# Interface mutations in a minibinder against a FeoA-like protein

The target was a ferrous iron transporter FeoA-like domain-containing protein from Flavobacteriales.

Target sequence: MIGLNTLKKGDRAIIKDILIDQVPLSLLEMGCLPGNELLILGLASKKGPIYIKVDQSHISIDIITASKVLVELK

Starting binder sequence: MESYKIKLRVIYKKNGKEYPIDLTVYIMGDPGEDGGNIVVENPPPSEELDPDDILEVVNKVIEEIQEAIKNKRLEELVQQ

In silico complex, binder last:
Amino acid sequence: MIGLNTLKKGDRAIIKDILIDQVPLSLLEMGCLPGNELLILGLASKKGPIYIKVDQSHISIDIITASKVLVELK
Amino acid sequence: MESYKIKLRVIYKKNGKEYPIDLTVYIMGDPGEDGGNIVVENPPPSEELDPDDILEVVNKVIEEIQEAIKNKRLEELVQQ
């Protein structure tokens, strides 16, 4: 498993785990849940933010928060 | 530290047109330490605004929030 922060534009991944107590609850509510697929729509820089689509939500995440979302590349 | 929710409308100019972009920013953590964890709810991309357009706006917003956190002025942003 790798951090969401390591992915690149165009990558697809399955969420495997999330450090729930270290991320805003809204992240989970918008569909960042184990088992869901996400798509990397873009990155502003290597320092983030990372723009993704997950479930039916479009969100941007700072690089620190992204590192707390653990994924498996498809 | 307390969580923050900030609703913003940013006017983005592209090709001589103005596009209102509505964002909801969620911040968790101590604003005086490492800048906290930031999640932004964005609009989807469109034919007129691609992912790079959305990211340009969001990146600027996050930079302003991170700067406000460093200067301990985050509450001024929330009250806007």

All structures and binding outcomes described here are computational predictions, and none was measured.

## The paired strand and adjoining helix

The first mutant, V40P+D52Y, was far inferior to the starting design by the score. Proline kept valine's backbone hydrogen bond to target S60, but tyrosine gave up the salt bridge to target K9, and binder N37 lost its hydrogen bonds to target T65 and K68. Proline may have distorted the strand, although neither mutation was tested alone.

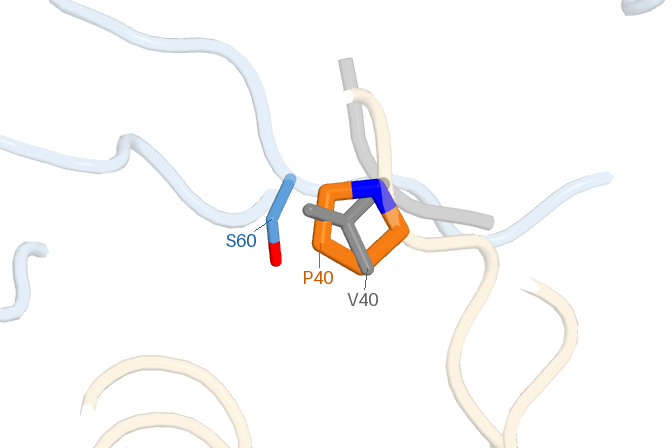
V40P beside target S60, with the old side chain in gray, the new one in orange and the target in blue. In every panel, a dashed line is a polar contact in that particular model; the description keeps to bonds found in a majority of the models.

G36D+D52Q scored about level with the start, which remained the current lead. Binder position 36 still only grazed target D62, while glutamine abandoned the salt bridge to target K9. That bridge therefore seemed dispensable, and an unlikely explanation for the preceding decline.

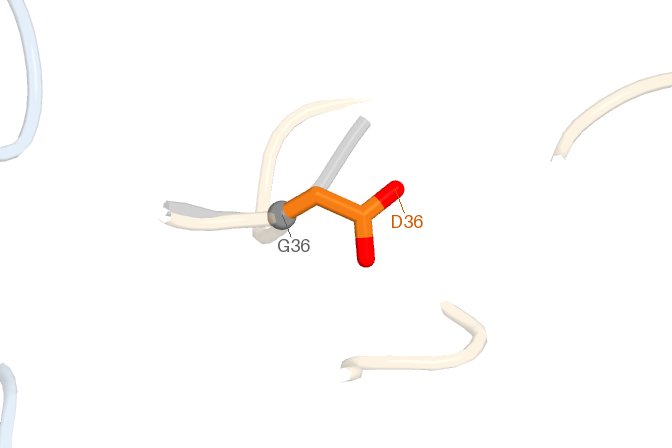
G36D, with no target residue near enough to be drawn.

V40K+I62L was inferior by the score. Lysine lay against target M30 and I59 but lacked valine's backbone bond to target S60, and leucine scarcely reached target P49, where isoleucine had rested. New backbone bonds from binder G36 and N37 apparently did not compensate.

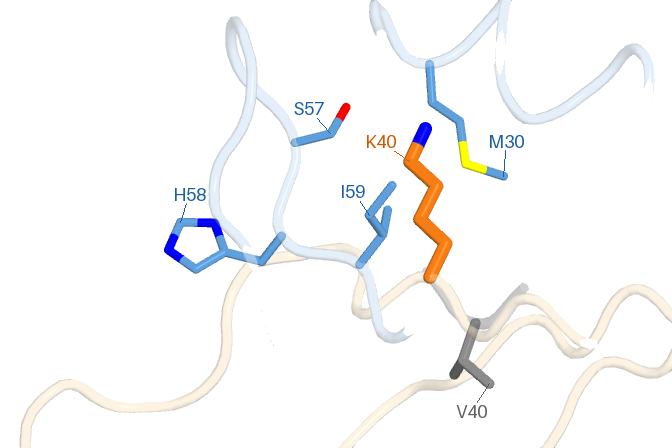
V40K near target M30, S57, H58 and I59, with the old binder laid onto the new pose.

The score also placed M28V+I62Q below the current lead. Methionine had spanned target Q22, V23 and P24, whereas the shorter valine reached only P24. Glutamine still met target P49, but binder I38 lost its backbone pairing with target D62. Both reduced loop coverage and looser pairing may have contributed.

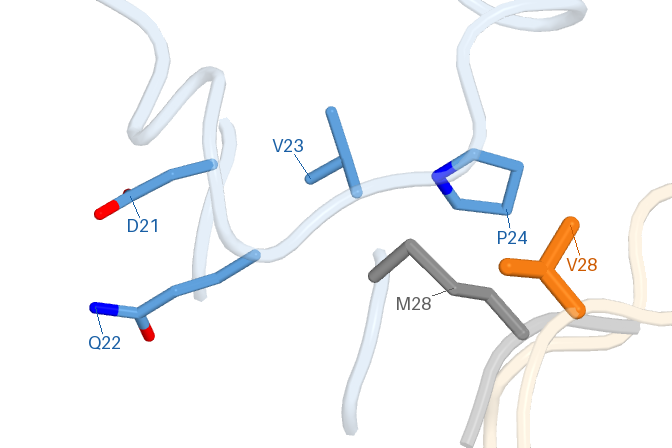
M28V beside target D21, Q22, V23 and P24.

N37T+P51L proved inferior. Threonine touched target T65 and K68 without asparagine's hydrogen bonds to them or its contact with target P24. In the helix, leucine retained proline's contacts with target L41 and Y51, although neighboring packing loosened. The cost could have arisen at either site.

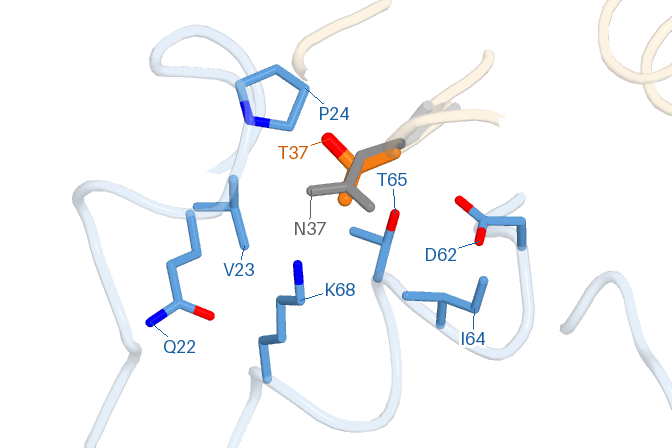
N37T among target residues including P24, D62, T65 and K68.

D34R+P51E left the score essentially unchanged. Neither residue at binder position 34 engaged the target steadily, and glutamate met target L41 and Y51 as proline had. Proline thus appeared unnecessary there, as did the lost hydrogen bond from binder N37 to target K68.

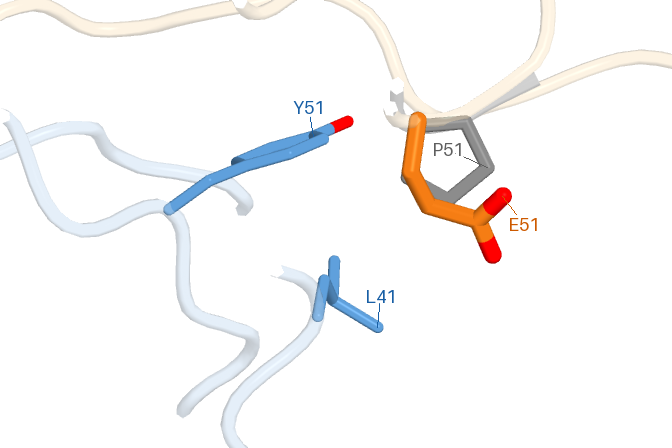
P51E beside target L41 and Y51.

## The loops flanking the strand

N42S+N59D was superior by the score and became the current lead. Serine kept the backbone bond to target H58 while shedding asparagine's packing against target Y51, H58 and I59 and its hydrogen bond to S60. Aspartate stayed against target A44 and P49. Its charge might have suited the nearby target K46 and K47, but the contacts themselves did not explain the gain.

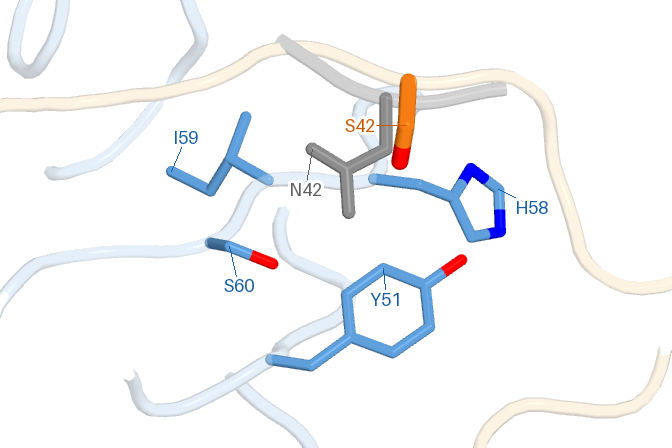
N42S beside target Y51, H58, I59 and S60.

Added to that design, G36A+E47P was superior again and was carried forward. Alanine, like glycine, only brushed target D62, and binder position 47 remained without a steady contact. Binder S42, however, now met target Y51 and hydrogen-bonded to S60. Both mutations restrict backbone freedom, so they may have steadied the loops.

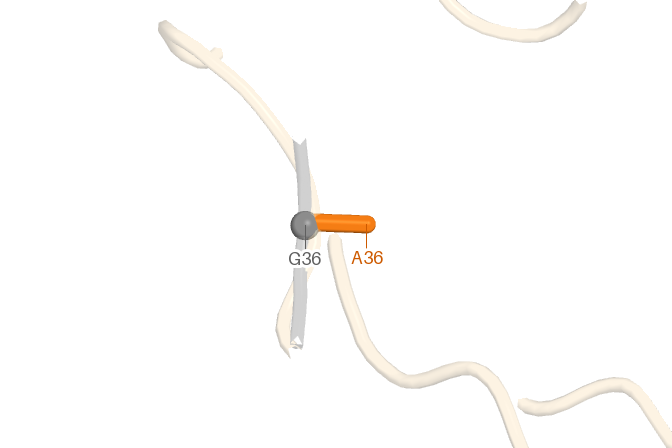
G36A, with no target residue within drawing distance.

N37M+E41R was inferior to the new lead. Methionine lay against target Q22 and P24 but lost asparagine's hydrogen bond to target T65. Arginine kept glutamate's contact with target M30 and added I59, while binder S42 disengaged from target Y51 and S60. The added packing seemingly failed to offset these losses.

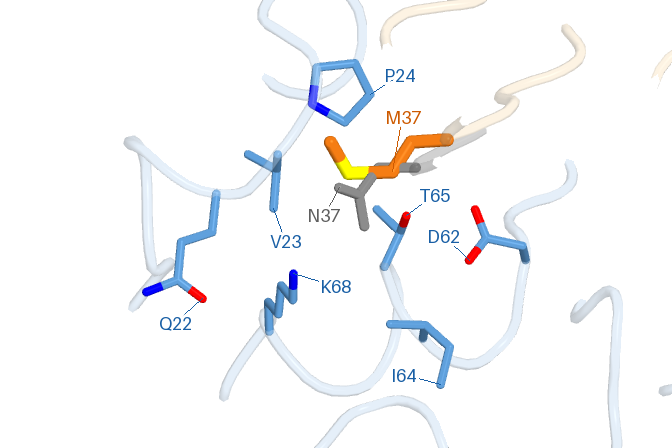
N37M among target residues including Q22, P24 and T65.

With N37S+E41L, the score was comparable to that of the current lead, which was retained. Serine preserved the hydrogen bond to target T65, and leucine the contact with target M30. This suggested that a small polar residue sufficed at binder position 37 and that position 41 needed no charge.

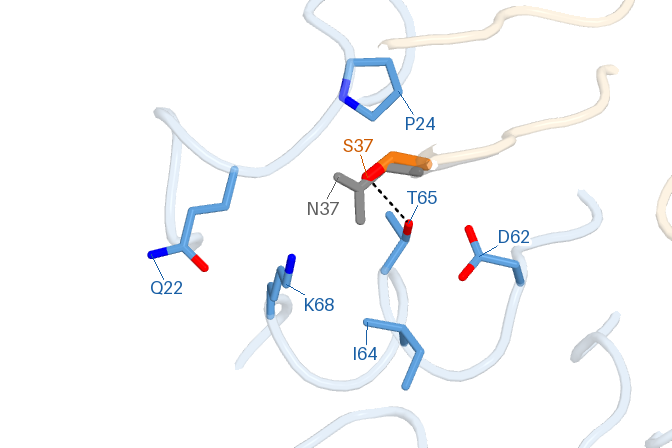
N37S among target residues including P24, T65 and K68.

## Packing around target P24 and Y51

V39W+V58H was far inferior by the score. Tryptophan kept valine's contact with target P24 but exchanged L27 for I61. Histidine, still against target S60, added a hydrogen bond to it and reached target Y51. Meanwhile, binder M28 withdrew from target Q22 and V23, suggesting that one or both larger rings crowded the interface.

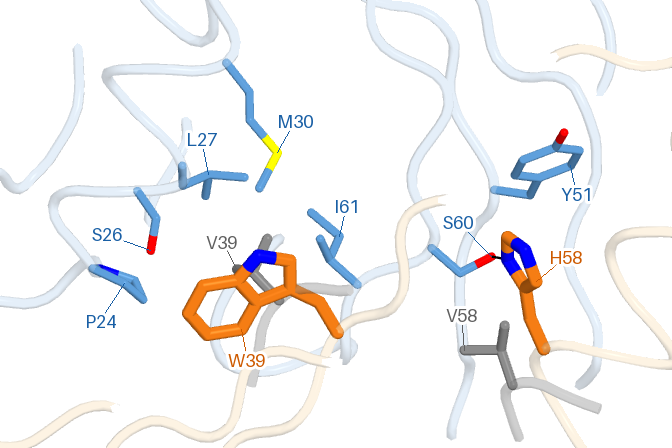
V39W+V58H near target residues including P24, L27, Y51, S60 and I61.

Y26L+P45F also fell far below the current lead. Leucine maintained tyrosine's contacts with target S26 and M30 and added P24. Phenylalanine left target Y51, proline's partner, for L41 and H58, and binder S42 and P43 also lost their hold on Y51. A rearranged binder loop was a plausible cause.

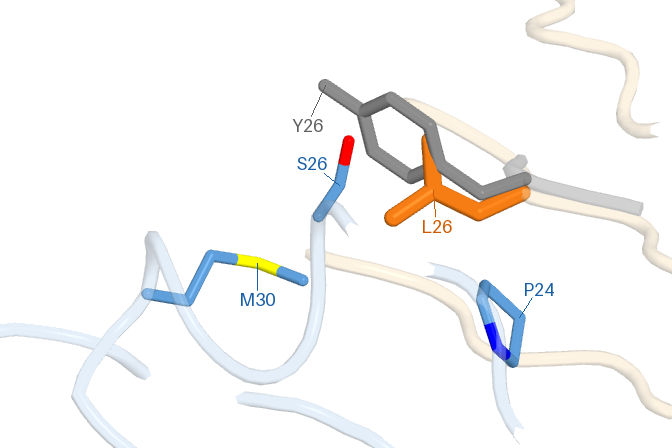
Y26L beside target P24, S26 and M30.

M28L+R73K was superior, and both mutations entered the current lead. Leucine covered target Q22, V23 and P24 just as methionine had, while neither residue at binder position 73 made a steady contact. Binder I62 newly touched target D62, but the contacts gave little basis for crediting either mutation.

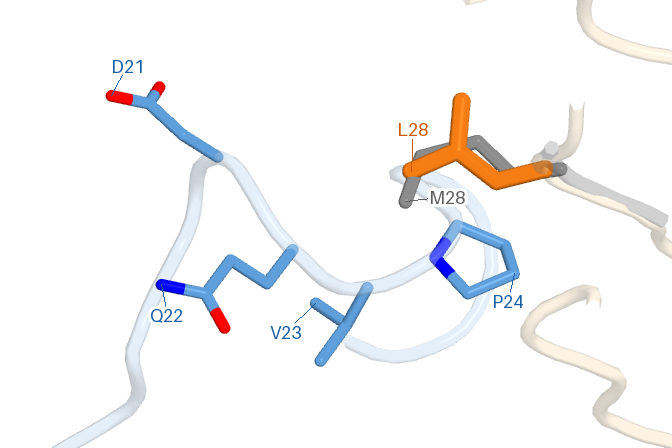
M28L beside target D21, Q22, V23 and P24.

L28M+G35T made no appreciable difference to the score and was not kept. Methionine covered the same target loop, and binder position 35 remained without a steady partner. Unless threonine masked a cost, leucine and methionine were roughly interchangeable here.

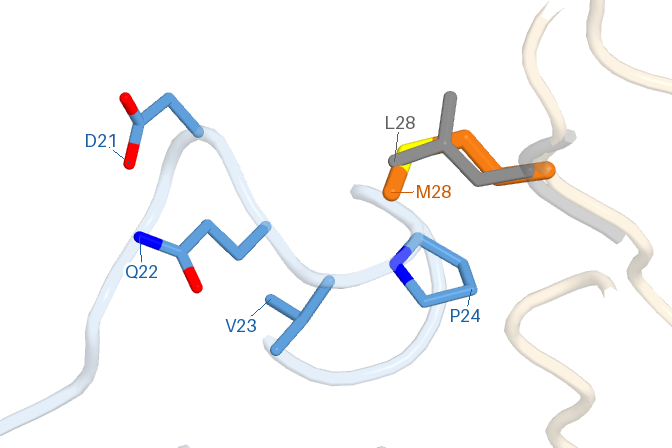
L28M beside target D21, Q22, V23 and P24.

## The central strand and surrounding hydrophobic patches

By the score, V40Q+P44S was far inferior. Glutamine retained the backbone bond to target S60, and serine the contact with target H58, so the contacts did not explain the decline. Valine's preference for strands or proline's rigidity may have helped hold the binder in shape.

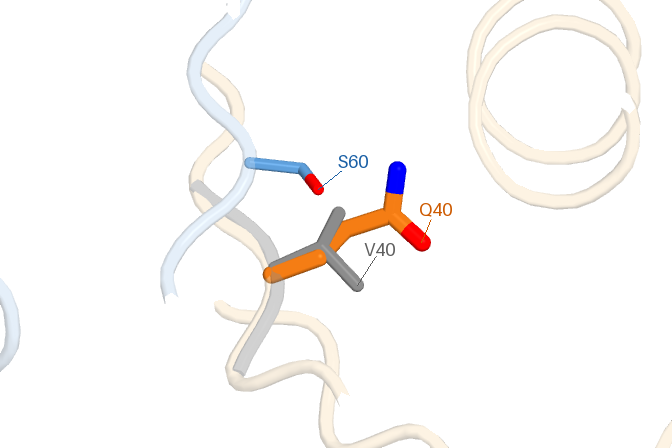
V40Q beside target S60.

Y26F+I69A was on a par with the current lead and did not replace it. Phenylalanine rested on target S26 and M30 as tyrosine had, and binder position 69 had no steady contact in either form. The tyrosine hydroxyl seemed expendable, although new hydrogen bonds from binder E2 to target S26 could have compensated.

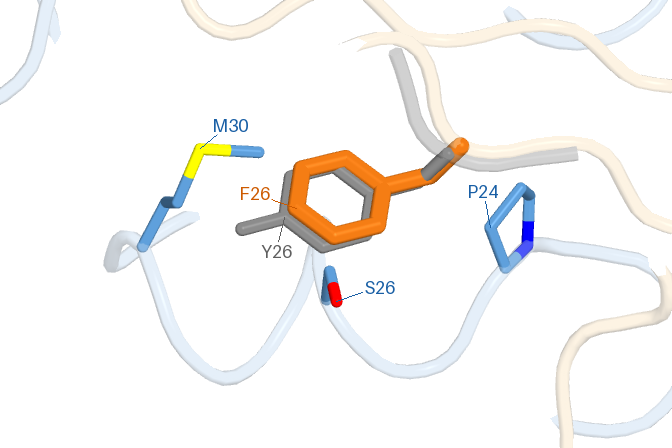
Y26F beside target P24, S26 and M30.

L28F+E41T gave an inferior score. Phenylalanine kept target P24 but left Q22 and V23 for T65, which lost its hydrogen bonds from binder N37 and I38. Threonine retained target M30 and added I59. The aromatic ring may have intruded on the polar contacts around target T65.

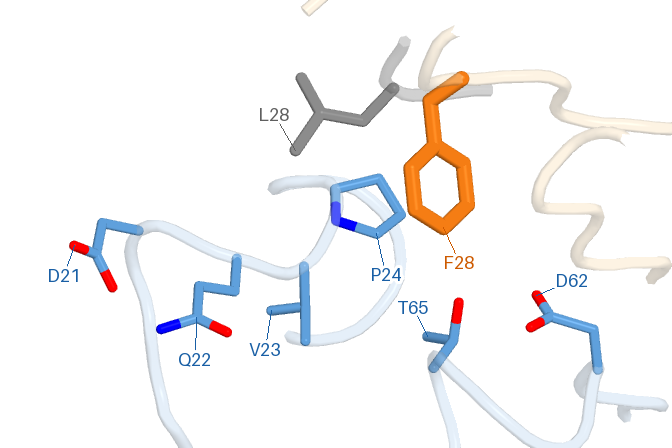
L28F among target residues including Q22, V23, P24 and T65.

S42T+D59N was far inferior to the current lead. Threonine kept the backbone bond to target H58 but hydrogen-bonded to target Y51 instead of S60. Asparagine removed the negative charge and touched target A44 without P49. Because both positions again changed together, their separate importance remained unresolved.

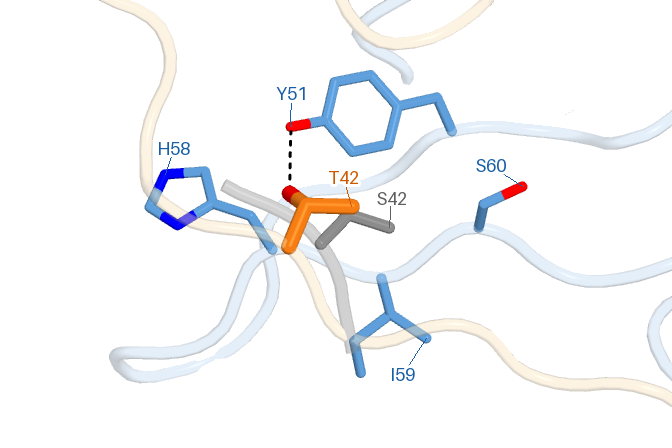
S42T beside target Y51, H58, I59 and S60.

L28V+L55F likewise proved far inferior by the score. Valine again reached target P24 but not Q22 or V23. Phenylalanine occupied leucine's patch of target G42, L43, A44, P49 and Y51, yet binder S42 lost target Y51 and S60. Too little reach at one site may have combined with too much bulk at the other.

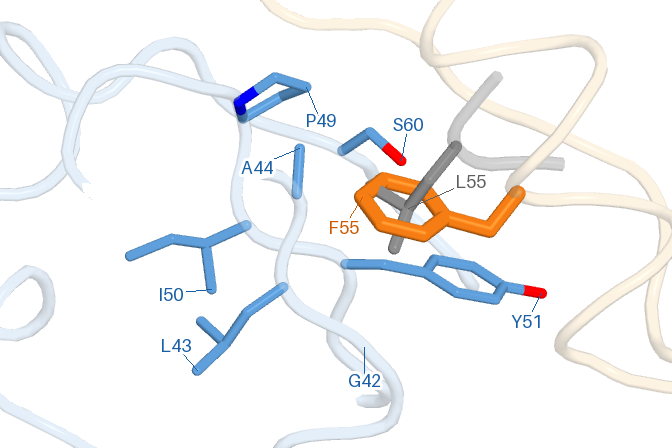
L55F among target residues including G42, L43, A44, P49 and Y51.

## The interface as a whole

The best design carried M28L+G36A+N42S+E47P+N59D+R73K. It was far superior to the start by the score, and its interface was predicted with confidence.

Final binder sequence: MESYKIKLRVIYKKNGKEYPIDLTVYILGDPGEDGANIVVESPPPSPELDPDDILEVVDKVIEEIQEAIKNKKLEELVQQ

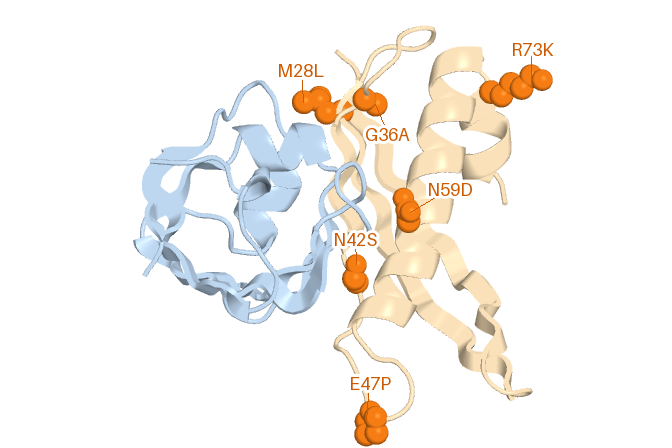
The final complex, with the target in pale blue, the binder in pale orange and side chains that differ from the start as orange spheres.

The predictions favored a binder whose I38, V40 and S42 paired through the backbone with target D62, S60 and H58, respectively, between nonpolar patches. On one side, they favored leucine or methionine at binder position 28 across target Q22 to P24, valine at 39 against target P24, L27 and I61, and an aromatic ring at 26 over target S26 and M30. On the other, binder P45, P51, I54 and L55 gathered around target Y51, with binder D59 and I62 against target P49. Asparagine or serine at binder position 37 supplied a hydrogen bond to target T65. Binder S42 with D59, and A36 with P47, were favored as pairs.

Since every mutation had a partner, single-residue preferences remained inferences. The predictions disfavored mutants that replaced binder V40 or the loop prolines P44 and P45, placed valine or phenylalanine at 28, put threonine or methionine at 37, or introduced bulky rings at 39, 55 or 58. Overall, they favored preserved strand pairing, restrained loops and side chains just large enough to cover each patch.